User: The target is the bacterial replication restart helicase PriA, possibly just one domain: MATSLHCFNCNKELTFPGNVGRRDECPHCRSDVHVCKNCEHYDVKVYNECRETQADVVREKDRANFCDYFTPRKGANSAEDKKAALRAAAEALFKKK
The starting binder is a nanobody: QVQLVETGGGLVQAGGSLRLSCATSGFNIKYNMMGWYRQAPGKERELVASIDEDGDTRYADSVKGRFTISRDNAKNTISLEMNSLKPDDTAVYYCNIIYPYGTEPDNWGQGTQVTVSS

Predicted starting complex, target first:
């Protein structure tokens, strides 16, 4: 079963043939992939910045971790911000001569 | 890794029609804005159509009303229906992801040649 997510650092889509490995790196920017910032539960507004209350505290949200609750976030981290950025990117490309 | 295979090009008379297809692998088109580009000899590659995650489409002025972009998320493919073709549409056509924040695609397919004779 393939797993897809967008890299938190460069926003390119990543696809892995199985689960994300704990030492996997983004092939584009070399950031760690198994990180809280790529996790569905990541939320800067709550305790431990994680909506999964049973997960252990993780200090470094952008470094590889051993969290058993890691769930790759599907889609954009901020859907409204990404949608606006994509529309702007498309507009720029249509105007390019 | 991201792979794109464009097919459906060919030689057609002005006023004719073609349907291009883009088979993708290494990513899920469901979560991405996709586009069709074209590049004529001696010119820069230009975006001619886009389709976002919600299915909303946009087109370059030069092709509006003649081209239709579509997506099939189940098959991981996108298509470009081209009608009322003009000699100016002659180009190699490519599909790819449209990235936000000024990011450009890492790789491109070989493209598919469309030649429109007068």
């Amino acid at each position: 079963m393939a797993t897809s997510l967008h890299c938190f650092n460069c926003n390119k889509e990543l696809t892995f043939p199985g689960n994300v490995g704990r030492r996997d790196e983004c092939p584009h920017c070399r950031s760690d992939v198994h990180v809280c910032k790529n996790c569905e539960h990541y939320d800067v507004k709550v305790y431990n910045e994680c909506r999964e209350t049973q997960a252990d505290v993780v200090r470094e949200k952008d470094r590889a971790n051993f969290c058993d609750y890691f769930t790759p976030r599907k889609g954009a981290n901020s859907a409204e911000d990404k949608k606006a950025a994509l529309r702007a990117a498309a507009e720029a490309l249509f105007k390019k001569k | 890794q991201v792979q794109l295979v464009e097919t459906g090009g060919g030689l057609v008379q002005a006023g004719g029609s073609l349907r291009l297809s883009c088979a993708t692998s290494g990513f899920n088109i469901k979560y991405n804005m996709m586009g069709w580009y074209r590049q004529a000899p001696g010119k820069e590659r230009e975006l001619v159509a886009s389709i976002d995650e919600d299915g909303d489409t946009r087109y370059a002025d030069s092709v509006k009303g003649r081209f239709t972009i579509s997506r099939d998320n189940a098959k991981n493919t996108i298509s470009l229906e081209m009608n009322s073709l003009k000699p100016d549409d002659t180009a190699v056509y490519y599909c790819n992801i449209i990235y936000p924040y000024g990011t450009e695609p890492d790789n491109w397919g070989q493209g598919t040649q469309v030649t429109v004779s007068s």
Where do they meet?

Advisor: Initially, on the target's helix spanning K82 to F94; the wider site includes K37 and loop residues between Y42 and D62. Numbering is sequential along each chain, without an antibody scheme. All structures and binding effects here are predictions, not experimental findings.

User: Each round swaps binder residues in the reference, the best design so far. First come Y31R, Y99F and P100N. Y31 and Y99 graze the target; P100 rests on target A85 and L86. My colleague expects weaker binding. Is that so?

Advisor: Yes, predicted binding weakens. No reliable pose emerges, so the cause is unclear.

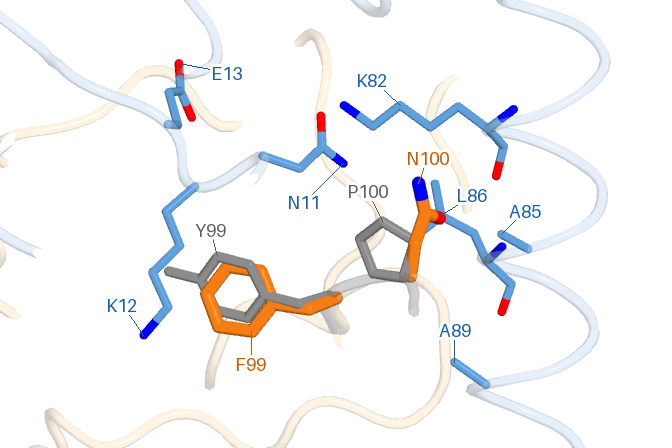
P100N and Y99F, overlaid on the earlier pose near target A85, L86 and A89, with old side chains gray, new ones orange and target residues blue. Each close-up shows one of several predicted models, with close polar atoms joined by dashes; the text follows the consensus of the predictions, so the two can differ.

User: Which way do N32K, R58H and P100A move binding? N32 has no steady partner, R58 pairs with target E91 and touches F94, and P100 meets A85 and L86.

Advisor: Predicted binding stays put, though the pose is uncertain. The reference stands.

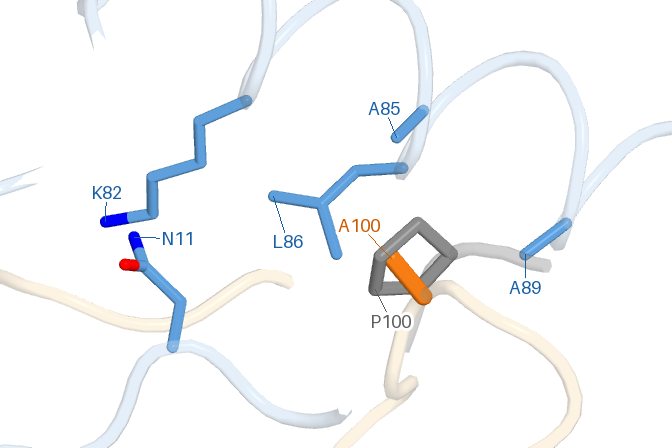
P100A near target A85 and L86.

User: True or false: F27Y, Y59N and Y101D change little. F27 lacks a steady contact, Y59 brushes target F94, and Y101 lies against A85.

Advisor: False; predicted binding improves, making this the reference. The pose shifts: binder D101 forms a salt bridge with target K45, binder Y27 meets E49, and binder Y31 settles against K37 and K61. Engaging the loops probably helps, but no swap earns sole credit.

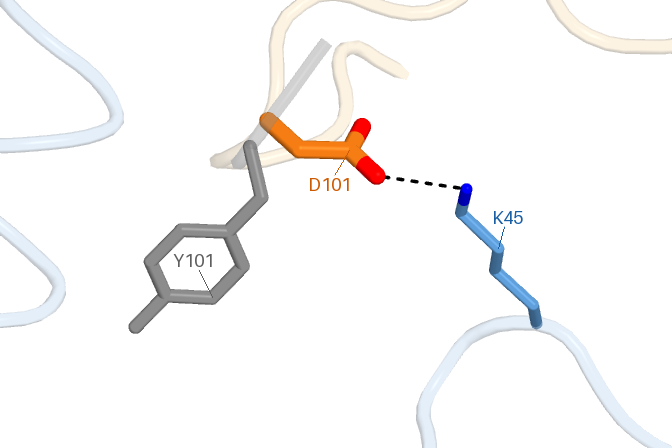
Y101D and target K45, with the old binder overlaid on the new pose.

User: Does my colleague correctly expect a loss from Y31T, D56E and Y99H? Y31 now nestles among target K37 and E60 to D62, D56 skims K83, and Y99 covers V44 and K45.

Advisor: Yes, modelled binding falls, with no dependable pose. Smaller side chains may fail to replace the tyrosines' packing.

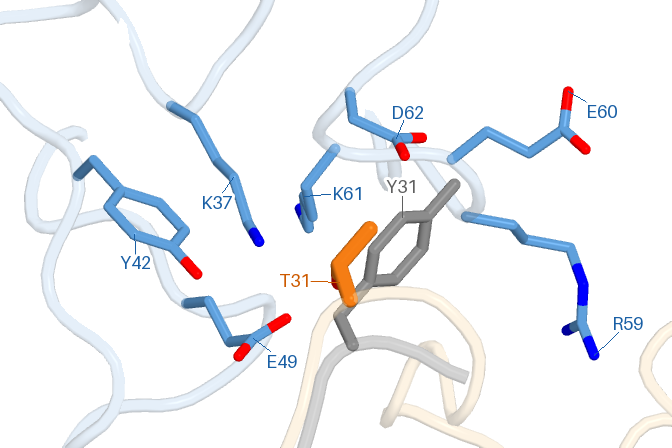
Y31T near target K37, K61 and D62.

User: In what direction does P100A alone move binding? This CDR3 proline now touches target K82 and L86.

Advisor: Neither way, by prediction, so it is not kept. Alanine touches target A85 and L86, apparently trading one small contact for another.

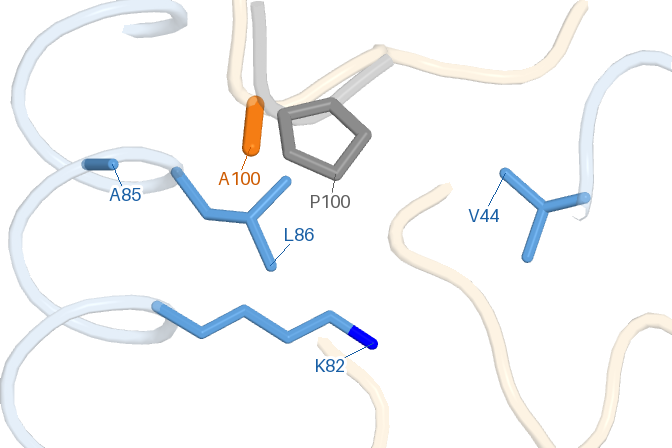
P100A beside target K82, A85 and L86.

User: True or false: N32K alone makes little difference. N32, in CDR1, only grazes target V44 and E49.

Advisor: False; computed binding strengthens, and this becomes the reference. Lysine packs against both and forms a salt bridge with E49. Its reach and positive charge likely suit this spot in the shifted pose.

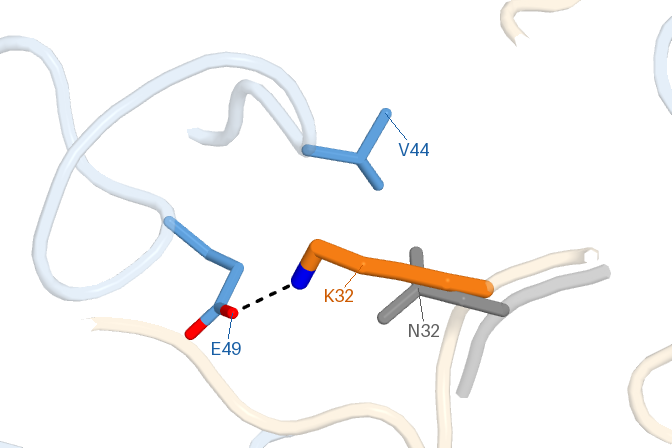
N32K with target V44 and E49.

User: Is G26S weaker, as my colleague thinks? G26, in CDR1, shares a backbone hydrogen bond with target N48.

Advisor: No, predicted binding is comparable, and glycine stays. The bond disappears, but binder T103 gains one to target K45 and binder P100 reaches V44, perhaps compensating.

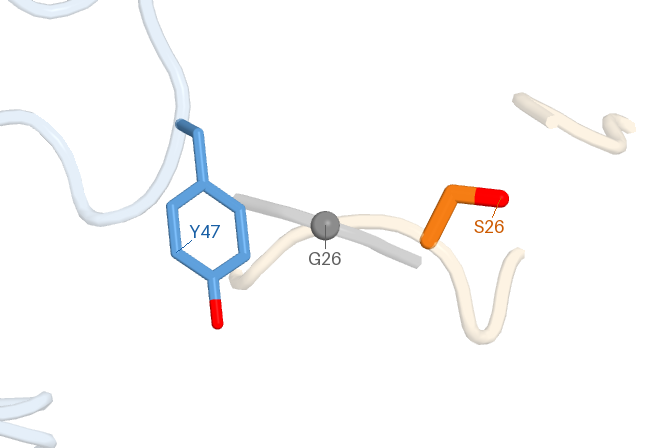
G26S near target Y47.

User: Where do Y31N and S50D take binding? Y31 packs on target K37 and hydrogen-bonds to D62 and the K61 backbone; S50 touches F94.

Advisor: Sharply downward in the prediction, with no trustworthy pose. Losing the ring could hurt, as could placing a charge against nonpolar F94.

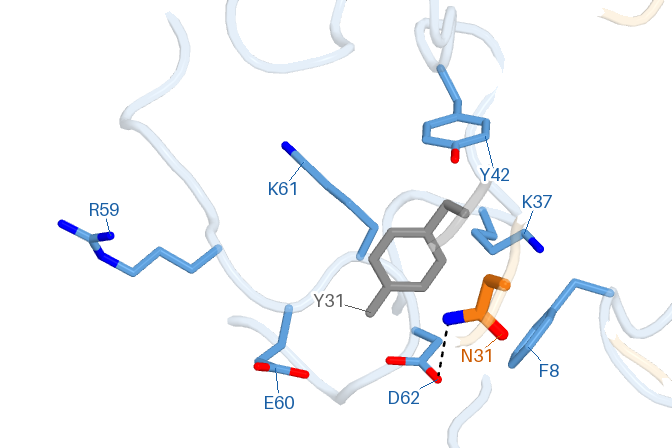
Y31N near target K37, K61 and D62.

User: True or false: K30L, S50L and I97T barely matter. K30 brushes target D62, S50 contacts F94, and I97 skims V44.

Advisor: False; predicted binding deteriorates greatly, and the pose is unresolved. Leucine may crowd F94, or lysine may be missed beside the acidic loop.

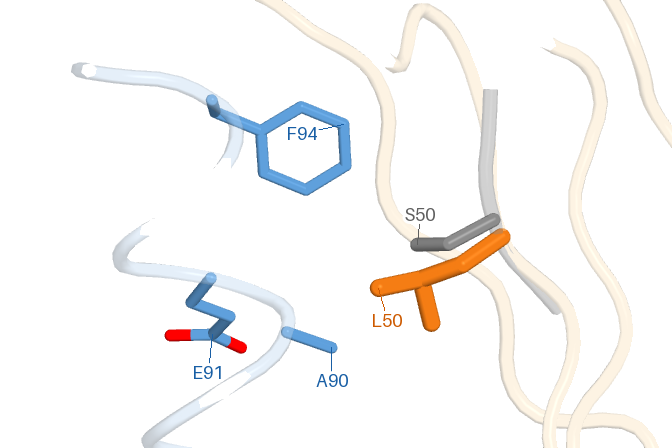
S50L near target A90, E91 and F94.

User: My colleague thinks R58D weakens binding. R58, in CDR2, pairs with target E91 and packs on F94 and the like-charged R87. Do you agree?

Advisor: No, modelled binding is similar, and the reference stands. Aspartate keeps the F94 contact, and binder K30 gains a salt bridge with target E60. Relief from R87's repulsion may offset losing E91.

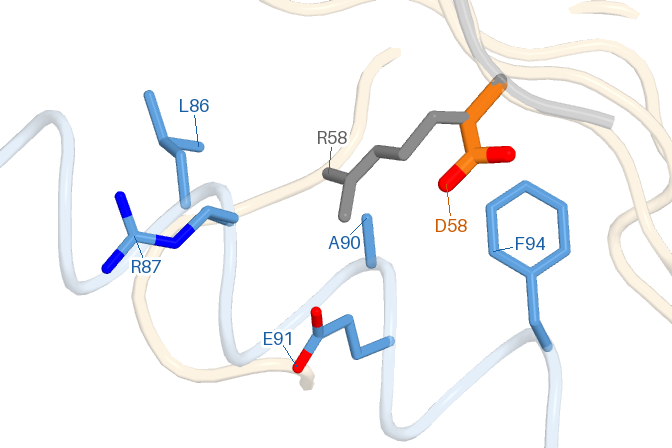
R58D among target R87, E91 and F94.

User: Which way for K32N, E53Q and Y99E? K32 pairs with target E49, E53 with K37, and Y99 lies on K45.

Advisor: Downward, as computed. The pose shifts, both salt bridges vanish, and binder G26 and N28 lose their hydrogen bonds to the loops. Binder N32 instead bonds to target N9. The loosened loop grip probably explains the drop.

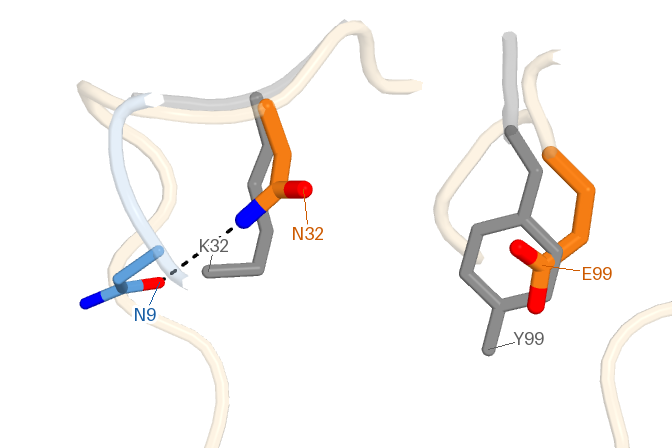
Y99E and K32N, with target N9 and the old binder overlaid on the new pose.

User: True or false: K30L with I98L changes little. K30 grazes target D62, while I98 packs against L93.

Advisor: False; predicted binding drops steeply, without a credible pose. K30L appears in another steep drop, which casts suspicion on it, but I98L could also contribute.

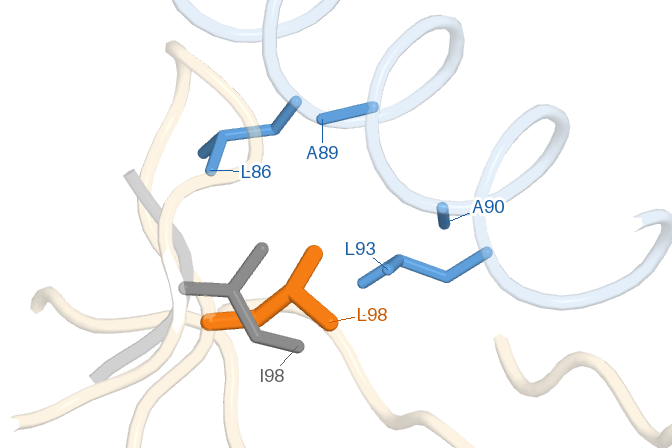
I98L near target A89, A90 and L93.

User: Is P100A on the present reference a loss, as my colleague supposes? P100 now packs only on target L86.

Advisor: No, predicted binding strengthens, and the swap is kept. Alanine touches target A85 too, binder V2 reaches Y47, and binder K32 bonds to the V44 backbone. Since the same swap is neutral before N32K, its benefit seems to depend on context.

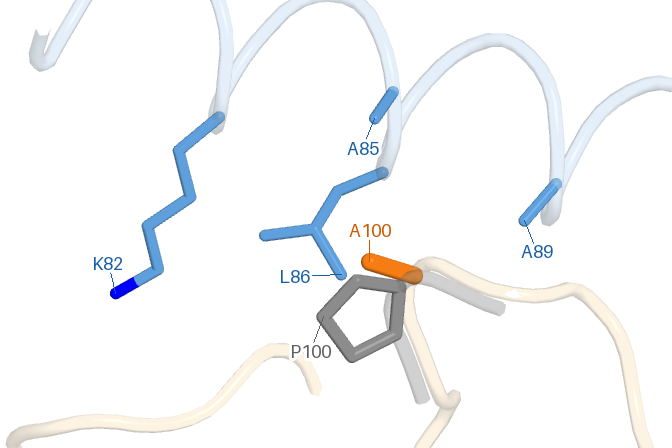
P100A beside target A85 and L86.

User: In what direction do N28S and I97P move binding? N28's backbone bonds to target E49, and I97 rests on V44.

Advisor: Upward in the model, so both carry forward. Serine keeps the bond. Proline has no steady partner, but its neighbor I98 gains target A89 and A90, and binder Y27 meets E49. Proline may shape CDR3 favorably, though neither swap is isolated.

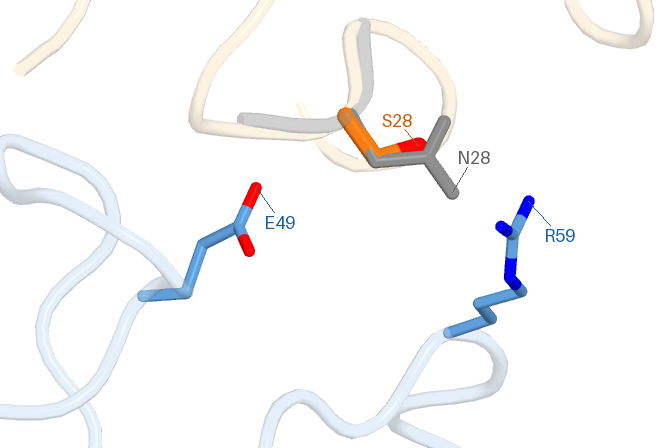
N28S near target E49 and R59.

User: True or false: D52N has little effect. D52, in CDR2, makes no lasting target contact.

Advisor: True, by prediction. Asparagine finds no partner either, which probably explains it. The reference stands.

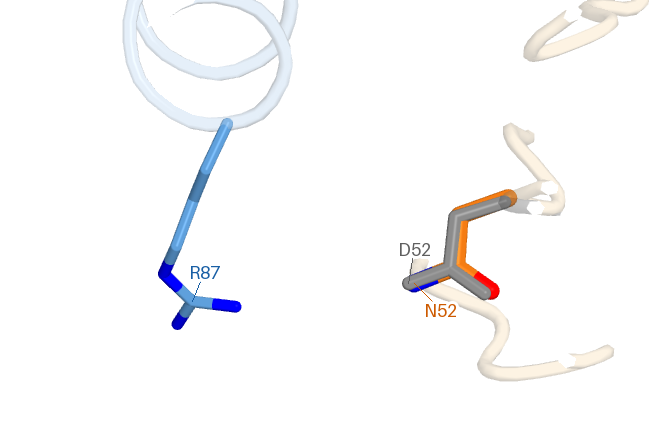
D52N near target R87.

User: Is my colleague right that G26N binds more poorly? G26 still bonds to target N48, backbone to backbone.

Advisor: Yes, predicted binding is far weaker. That bond goes, as do binder V2's contact with target Y47 and those of binder Y27 and S28 with E49. This stretch may tolerate a small serine yet be displaced by the larger asparagine.

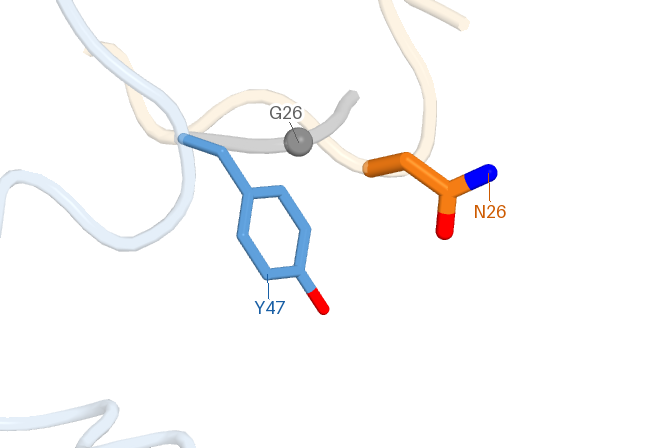
G26N near target Y47.

User: Which design is best overall?

Advisor: The one carrying F27Y, N28S, N32K, Y59N, I97P, P100A and Y101D. It has a confidently modelled interface and is predicted to bind far better than the start: QVQLVETGGGLVQAGGSLRLSCATSGYSIKYKMMGWYRQAPGKERELVASIDEDGDTRNADSVKGRFTISRDNAKNTISLEMNSLKPDDTAVYYCNPIYADGTEPDNWGQGTQVTVSS

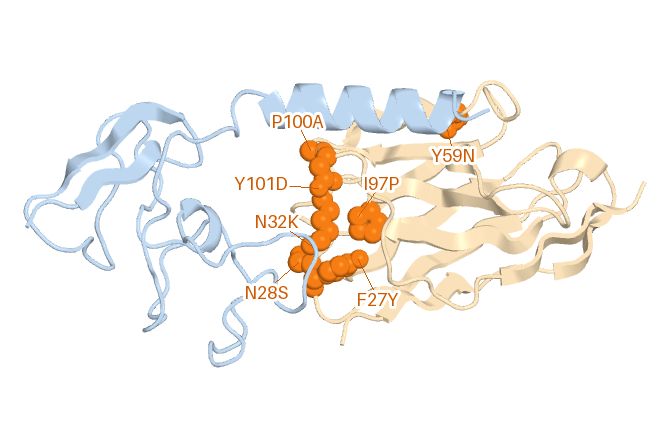
The final complex, with the target pale blue, the binder pale orange and changed side chains as orange spheres.

User: What does this target want from a binder?

Advisor: The predictions favor gripping both helix and loops. On the helix, nonpolar binder residues M33, L47, A60, I98 and A100, with small S50, cover target A85, L86, A89, A90, L93 and F94. The loops favor complementary charges: binder K32 for target E49, binder D101 for K45, and binder K30 for E60. Binder Y31 supplies a ring against target K37 and K61, binder Y99 packs on V44 and K45, and binder G26 allows a backbone bond to N48.

Binder positions 52 and 58 tolerate their single swaps. The clearest thing to avoid is asparagine at binder position 26. Replacing binder K30, Y31, S50 or Y99 also looks risky, though that evidence comes only from combined swaps.